Engineer: The target is an SDR family NAD(P)-dependent oxidoreductase from Nocardia.

Target sequence: MPYLRAQGSGHIINVSSLLGLAAYPTTGGYSATKAAVEGLSDSLTQEVAPFGIKVTVVEPGPFGTEFNSSSAYSAPLTAYDDFREAVNASFATLPNPDPAGVGPALLKVVDADTPPSRIFFGTFPLQVVPQVYAEQVKGWQEWAELSAAAEGRPGVTAPPGACGAGRPST

Starting minibinder: MSKILILFREKDPKEGVIINASDEEGEIILEALKKYLEKNKIIYKPIEKDGVEGIYKKSKYKLIIIFPKPKTPKDILKIYEEVFKS

Predicted complex (target, then binder):
Amino acid sequence: MPYLRAQGSGHIINVSSLLGLAAYPTTGGYSATKAAVEGLSDSLTQEVAPFGIKVTVVEPGPFGTEFNSSSAYSAPLTAYDDFREAVNASFATLPNPDPAGVGPALLKVVDADTPPSRIFFGTFPLQVVPQVYAEQVKGWQEWAELSAAAEGRPGVTAPPGACGAGRPST
Amino acid sequence: MSKILILFREKDPKEGVIINASDEEGEIILEALKKYLEKNKIIYKPIEKDGVEGIYKKSKYKLIIIFPKPKTPKDILKIYEEVFKS
């Protein structure tokens, strides 16, 4: 990485999806691929930050007919045709904005002095993803005692007077 | 199908932008960007590598690397480094 340090600049934009953060029935394979982009991007961001290289993950919601009519879904199975039809009907009610605003939005990200590490394209992801994450946080907190017990011994936490990060009080 | 487009601003040719866009959502993003650049006559200069081509009004500037699966940060950095070398 010596020549990247000599440059002291650069910007890597990885295109993910709403589906990398909030999976729906029949989207499992696609969502797994996009979740991998999210994880790889988080690691990459930390590795390149010392060199002045920025990373932004673009997370589009639905755009145009290609997103809603494309092969974003898993291949159908005959035994699940009624279920697949119900899922497709639900997706047909999603907003389908014109992608014409994407170009100027992307250039604003590129030109920003402090670009975000993540950005939604479209308004729909912001209506969905915060609720998904709130439920996950709630679940983690509700099961915190079992999570601690998985360390195997009472008092696995730091000695008295040393506060462990994120440990809930009894 | 994964694609990478490297864009450099004419005023800052040493700054690189890698756009790692795979599958159909990536194509929507890249096509929307290309249309906007053409409409506004915004010119970015490519760094030419094997299989790299830029696309603009007066030049082609496009890097197409197909990633059938997500790449590790190390692999992405290696590609970025190779594009800036020459």
């Amino acid at each position: 990485m010596p020549y990247l340090r000599a440059q002291g600049s650069g910007h890597i934009i990885n295109v993910s999806s709403l589906l990398g953060l909030a999976a729906y029935p029949t989207t499992g394979g696609y969502s797994a691929t996009k979740a991998a982009v999210e994880g790889l991007s988080d690691s990459l961001t930390q590795e390149v930050a010392p060199f002045g290289i920025k990373v932004t993950v673009v997370e589009p919601g639905p755009f145009g007919t290609e997103f809603n009519s494309s092969s974003a879904y898993s291949a159908p199975l005959t035994a699940y045709d009624d279920f697949r039809e119900a899922v497709n009907a639900s997706f047909a009610t999603l907003p389908n904005p014109d992608p014409a605003g994407v170009g100027p939005a992307l250039l604003k990200v590129v030109d920003a002095d402090t670009p975000p590490s993540r950005i939604f394209f479209g308004t729909f992801p912001l209506q969905v993803v915060p609720q998904v994450y709130a439920e996950q946080v709630k679940g983690w907190q509700e099961w915190a005692e079992l999570s601690a017990a998985a360390e195997g011994r009472p008092g696995v936490t730091a000695p008295p007077g040393a506060c462990g990060a994120g440990r809930p009080s009894t | 199908m994964s694609k990478i487009l490297i864009l450099f601003r004419e005023k800052d040719p040493k700054e690189g932008v890698i756009i790692n866009a795979s599958d159909e959502e990536g194509e929507i993003i890249l096509e929307a960007l290309k249309k906007y650049l053409e409409k506004n006559k915004i010119i970015y200069k490519p760094i030419e590598k094997d299989g790299v081509e830029g696309i603009y009004k007066k030049s082609k500037y496009k890097l197409i690397i197909i990633f059938p699966k997500p790449k590790t940060p190390k692999d992405i950095l290696k590609i970025y480094e190779e594009v800036f070398k020459s």

Analyst: Every structure and outcome here comes from computational prediction, with nothing measured in the lab.

Engineer: The first trial makes the binder replacements E15D in a loop, L33K in helix 1 and Y80D in helix 2. What happens?

Analyst: The modelled interface deteriorates. Neither design can be placed reliably on the target, so contacts cannot explain why. The starting design remains the reference, the best so far, on which the next trial builds.

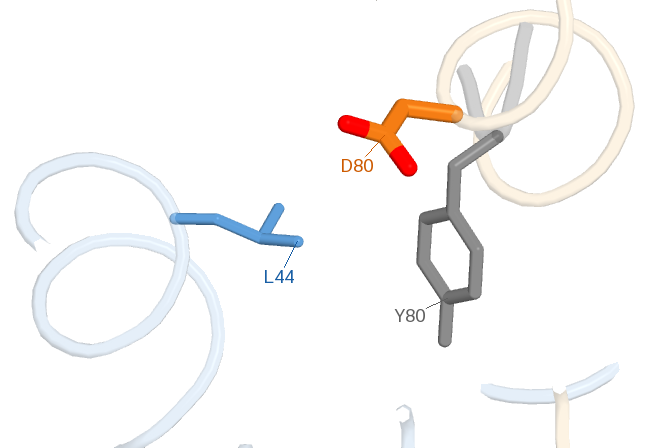
Y80D near target Leu44, with the old binder overlaid on the new pose; close-ups show old side chains in gray, new ones in orange and target residues in blue. These views use one predicted model apiece and draw its polar contacts as dashes; the discussion ignores those that don't recur across predictions.

Engineer: What about D23E, in helix 1?

Analyst: It is predicted to boost binding, and it enters the reference. The binder now settles into a pose. Glu23 keeps aspartate's charge on a longer side chain, but makes no consistent contact with the target, so any effect is presumably indirect.

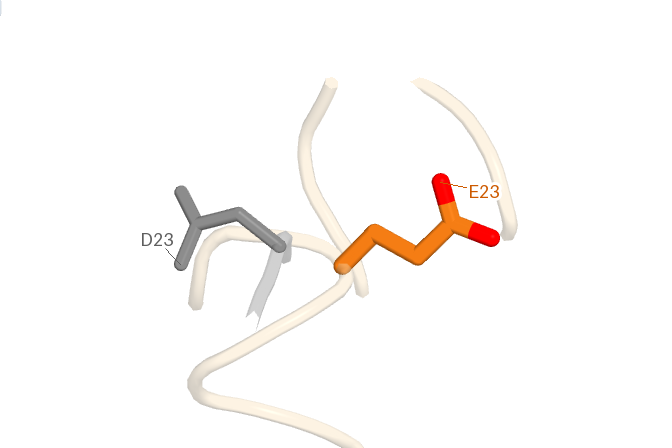
D23E with the old binder overlaid on the new pose, and no target residue close enough to draw.

Engineer: And A32S, further along that helix?

Analyst: The modelled interface improves, so Ser32 is carried forward. Alanine rested against target Ala100. Serine keeps that contact and adds hydrogen bonding to the backbone of target Ala100 and Gly103. A small hydroxyl-bearing side chain probably suits this stretch of helix, where small residues leave the backbone accessible. Binder Glu25 also gains contact with target Val15.

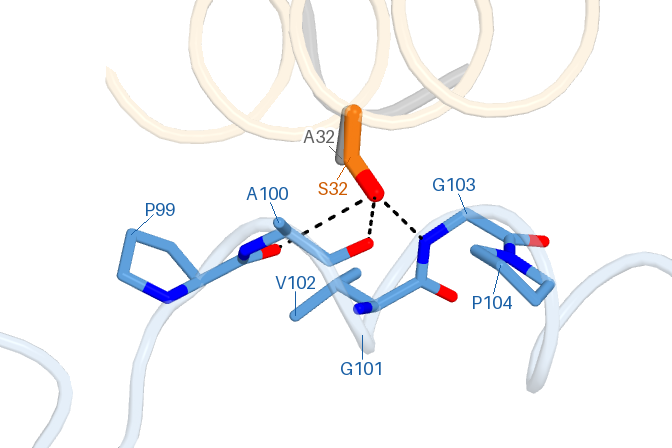
A32S beside the target stretch from Pro99 to Pro104.

Engineer: How do L7W in strand 1 and I18L and I19Y in strand 2 fare together?

Analyst: This is expected to be a much weaker binder, and the reference stands. Binder Ile18 formed backbone hydrogen bonds with target His11 and Ile13, pairing strand with strand, while Ile19 lay against target Ile13. Leu7 had no regular contact. The variant has no dependable pose. Bulky aromatics may crowd the site, and leucine favors strands less than isoleucine, but no single replacement can be blamed.

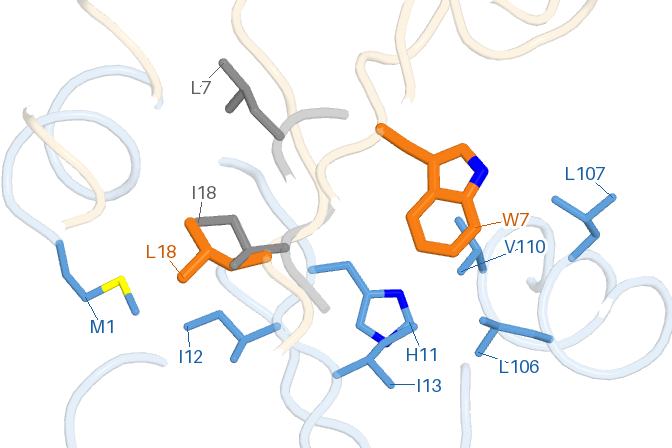
I18L and L7W near target His11, Ile13, Leu106, Leu107 and Val110.

Engineer: What does E53K do, in strand 3?

Analyst: The modelled interface is essentially unchanged, so the reference keeps Glu53. Neither side chain engages the target consistently, which may be why the charge reversal is tolerated. Binder Tyr61 gains contact with target Leu107, without a clear overall benefit.

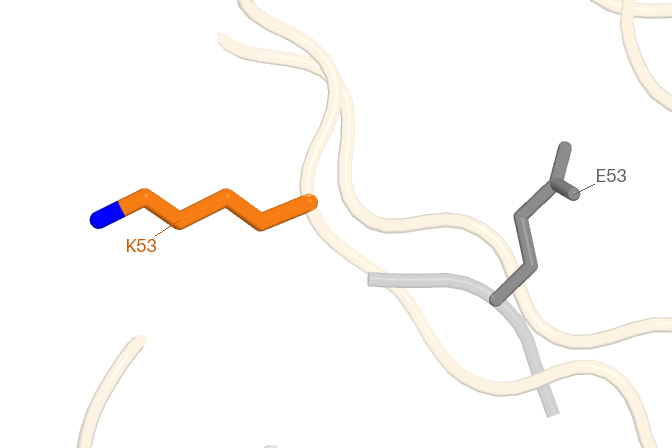
E53K with the old binder overlaid on the new pose, and no target residue within drawing range.

Engineer: Suppose we combine V17L in strand 2 with L33Q in helix 1?

Analyst: The pair is predicted to diminish binding sharply and is dropped. Binder Val17 nestled against target His11, Ile13 and Val110, and Leu33 against target Gly103 and Leu107. Afterwards the binder's placement is uncertain. Leucine may fit valine's space poorly, and glutamine brings a polar amide to a nonpolar patch; either could be responsible.

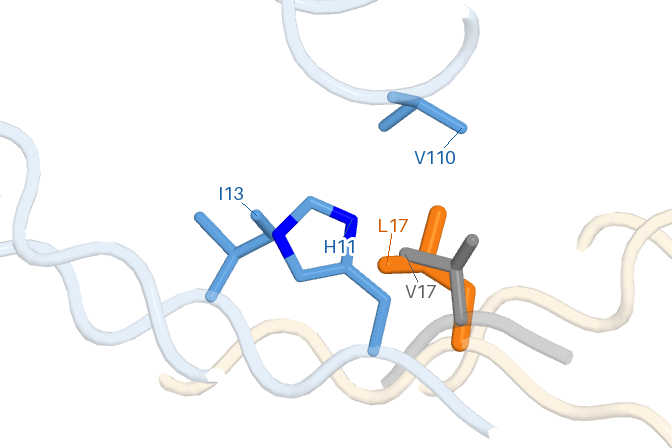
V17L beside target His11, Ile13 and Val110.

Engineer: And A21Q, in strand 2?

Analyst: The modelled interface deteriorates badly, so Ala21 stays. Its methyl group sat against target Val15, whereas with glutamine no reliable pose emerges. The likely reading is that this spot has little room for a longer side chain.

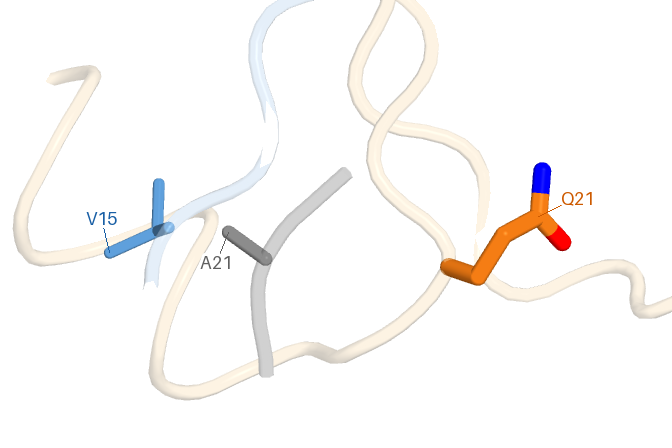
A21Q near target Val15, with the variant overlaid on the earlier design's pose.

Engineer: What comes of G16A in a loop, Y56F in strand 3 and E82K in helix 2?

Analyst: The result is expected to be a stronger binder, and all three join the reference. Ala16 keeps glycine's backbone hydrogen bond to target His11, while positions 56 and 82 have no lasting target contact before or after. Elsewhere, binder Arg9 now meets target Val110, and binder Tyr61 meets target Leu107. Alanine might stiffen the approach to the paired strand, but its contribution is not isolated.

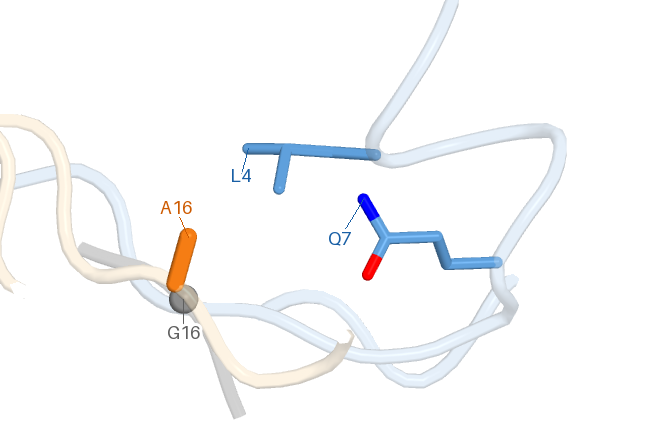
G16A near target Leu4 and Gln7.

Engineer: How does Y36K turn out, in helix 1?

Analyst: It is predicted to diminish binding greatly, and the reference retains tyrosine. The ring covered target Pro104 and Leu107, while lysine reaches only Pro104. Binder Ser32 also loses its hydrogen bond to target Ala100. A new salt bridge between binder Arg9 and target Asp111 does not compensate. A broad ring seems to suit this nonpolar surface better than a slender, charged chain.

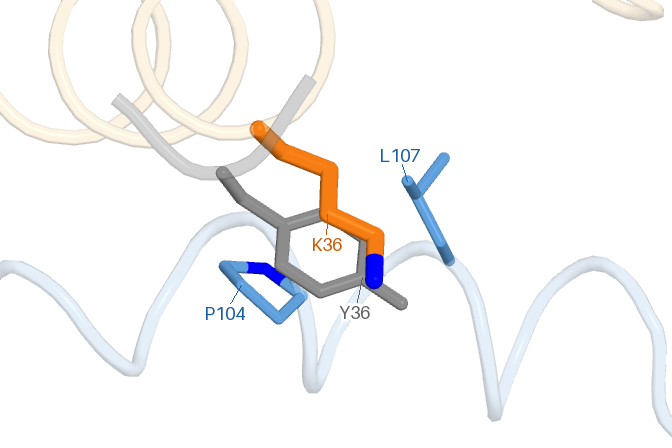
Y36K beside target Pro104 and Leu107.

Engineer: What about I4Q in strand 1 with E15K in a loop?

Analyst: Together they improve the modelled interface, and both are kept. Position 4 has no persistent target contact with either residue. Binder Glu15 leaned on target Ser9, whereas Lys15 only grazes Ser9 and Gly10. Binder Leu7 gains a nonpolar contact with target Val110, which may help, though the credit cannot be assigned to either replacement.

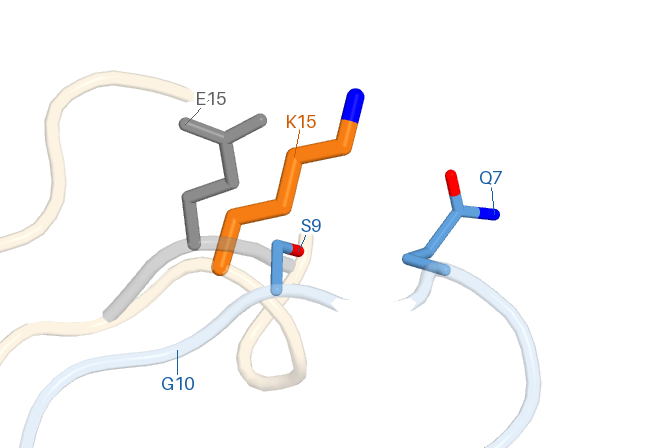
E15K near target Gln7, Ser9 and Gly10.

Engineer: Back at position 16, what does A16L do?

Analyst: Leucine is expected to make a weaker binder, so alanine stays. The backbone hydrogen bond to target His11 survives, but binder Leu7 and Arg9 lose, respectively, their contact and backbone hydrogen bond with target Val110. Binder Ile19 also parts from target Leu106. In exchange, Arg9 forms a salt bridge with target Asp111, and binder Ser32 bonds to the backbone of target Pro99. The extra bulk may nudge the binder out of its close nonpolar fit.

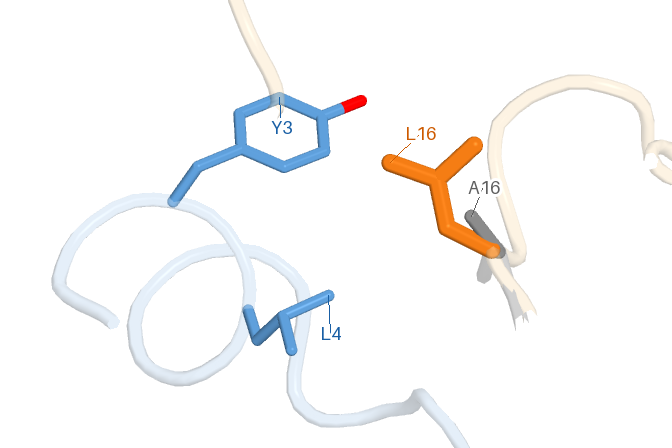
A16L near target Tyr3 and Leu4.

Engineer: And S2E in strand 1, I47L in a loop and K57Y in strand 3?

Analyst: The modelled interface deteriorates markedly, and none is adopted. None of these positions had a stable target contact, and only Tyr57 acquires one, with target Leu107. The pose shifts: binder Ile18 and Asn20 gain contacts with target Ile12 and Asn14, respectively, but binder Tyr61 loses target Leu107 and Asp111, including its hydrogen bond to the latter. Tyr57 may displace Tyr61, although the other replacements could contribute.

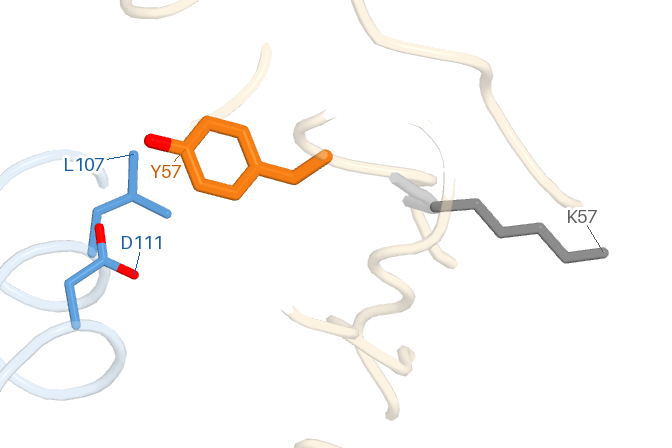
K57Y near target Leu107 and Asp111, with the old binder overlaid on the new pose.

Engineer: What does L33K do by itself?

Analyst: A large drop in binding is predicted, so the reference keeps Leu33. Leucine fitted against target Gly103 and Leu107; with lysine, the binder has no trustworthy placement. Burying a charge there is probably costly. A need for nonpolar character would also fit the earlier trials containing lysine or glutamine at this position.

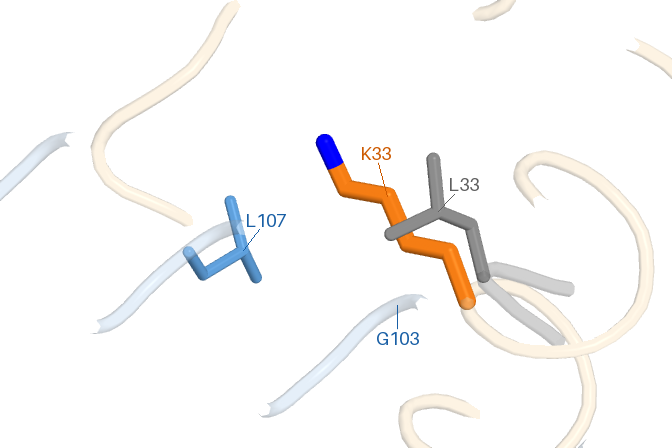
L33K beside target Gly103 and Leu107.

Engineer: How about K49I, in a loop?

Analyst: It is expected to be a far weaker binder and is discarded. Neither residue holds a contact with the target, so the cause is unclear. Elsewhere, binder Leu7, Ile19 and Tyr61 lose close contact with target Val110, Leu106 and Asp111, respectively. Binder Lys15 and Ile76 gain contacts with target Ser9 and Tyr3, apparently a poor trade.

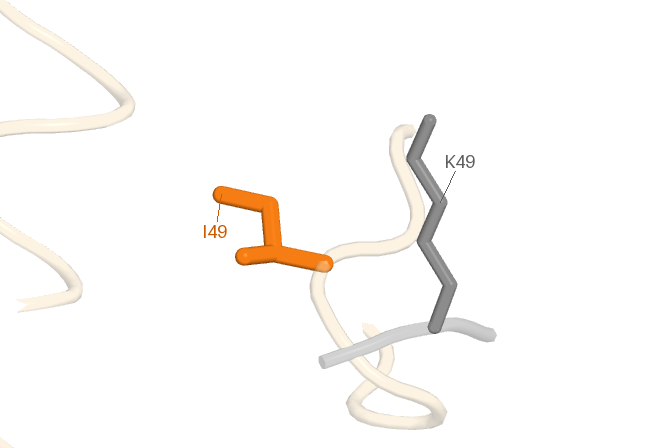
K49I with the old binder overlaid on the new pose, and no target residue near enough to show.

Engineer: And I19A and A21M in strand 2, combined with L33K?

Analyst: The modelled interface deteriorates severely, leaving the reference as it is. Binder Ile19 touched target Ile13 and Leu106, Ala21 touched target Val15, and Leu33 touched target Gly103 and Leu107. No credible pose remains. Alanine could leave a cavity and methionine could crowd Val15, but L33K alone already abolishes the pose, so their effects are unknown.

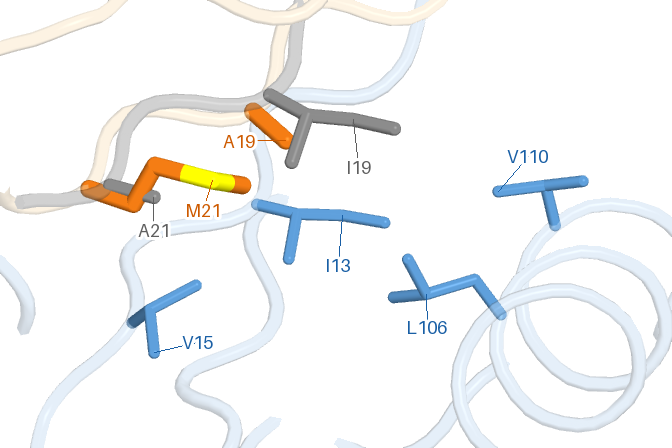
I19A and A21M near target Ile13, Val15, Leu106 and Val110.

Engineer: Which design comes out best overall?

Analyst: The one carrying I4Q, E15K, G16A, D23E, A32S, Y56F and E82K. It is expected to be a much stronger binder than the start, and its interface is predicted with confidence.

Final minibinder: MSKQLILFREKDPKKAVIINASEEEGEIILESLKKYLEKNKIIYKPIEKDGVEGIFKKSKYKLIIIFPKPKTPKDILKIYEKVFKS

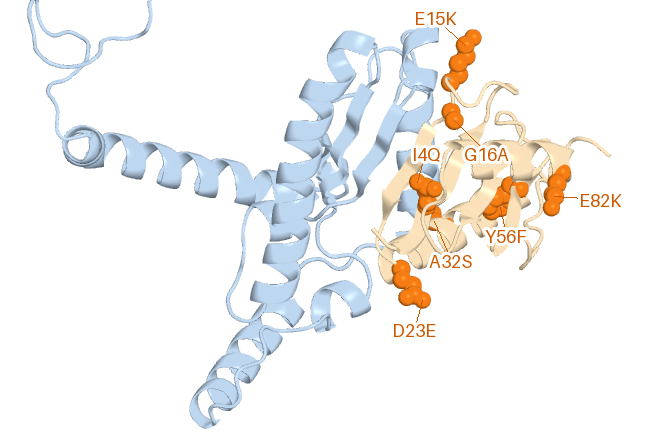
The whole final complex, with the target in pale blue, the binder in pale orange and side chains that differ from the start as orange spheres.

Engineer: What does this target want from a binder?

Analyst: The predictions favor a strand that pairs with the target's, using the backbone of binder Ala16, Ile18 and Asn20 to bond with target His11, Ile13 and Val15. Branched nonpolar side chains at binder positions 17 and 19 cover target Ile13, Leu106 and Val110, while positions 16 and 21 appear best kept small.

Against the target helix, they favor a small hydrogen-bond donor at binder position 32, nonpolar Ile29 and Leu33, and an aromatic ring at 36. Binder Leu7 and Tyr61 extend that coverage to target Val110. Polar contacts complete the interface: binder Glu25 with target Tyr30 and Lys34, and binder Lys60 and Tyr61 with target Asp111.

The predictions disfavor lysine at 33 or 36, longer side chains at 16 or 21, and trading nonpolar contact for a new salt bridge. Even positions without target contacts, such as 49, can matter in the models.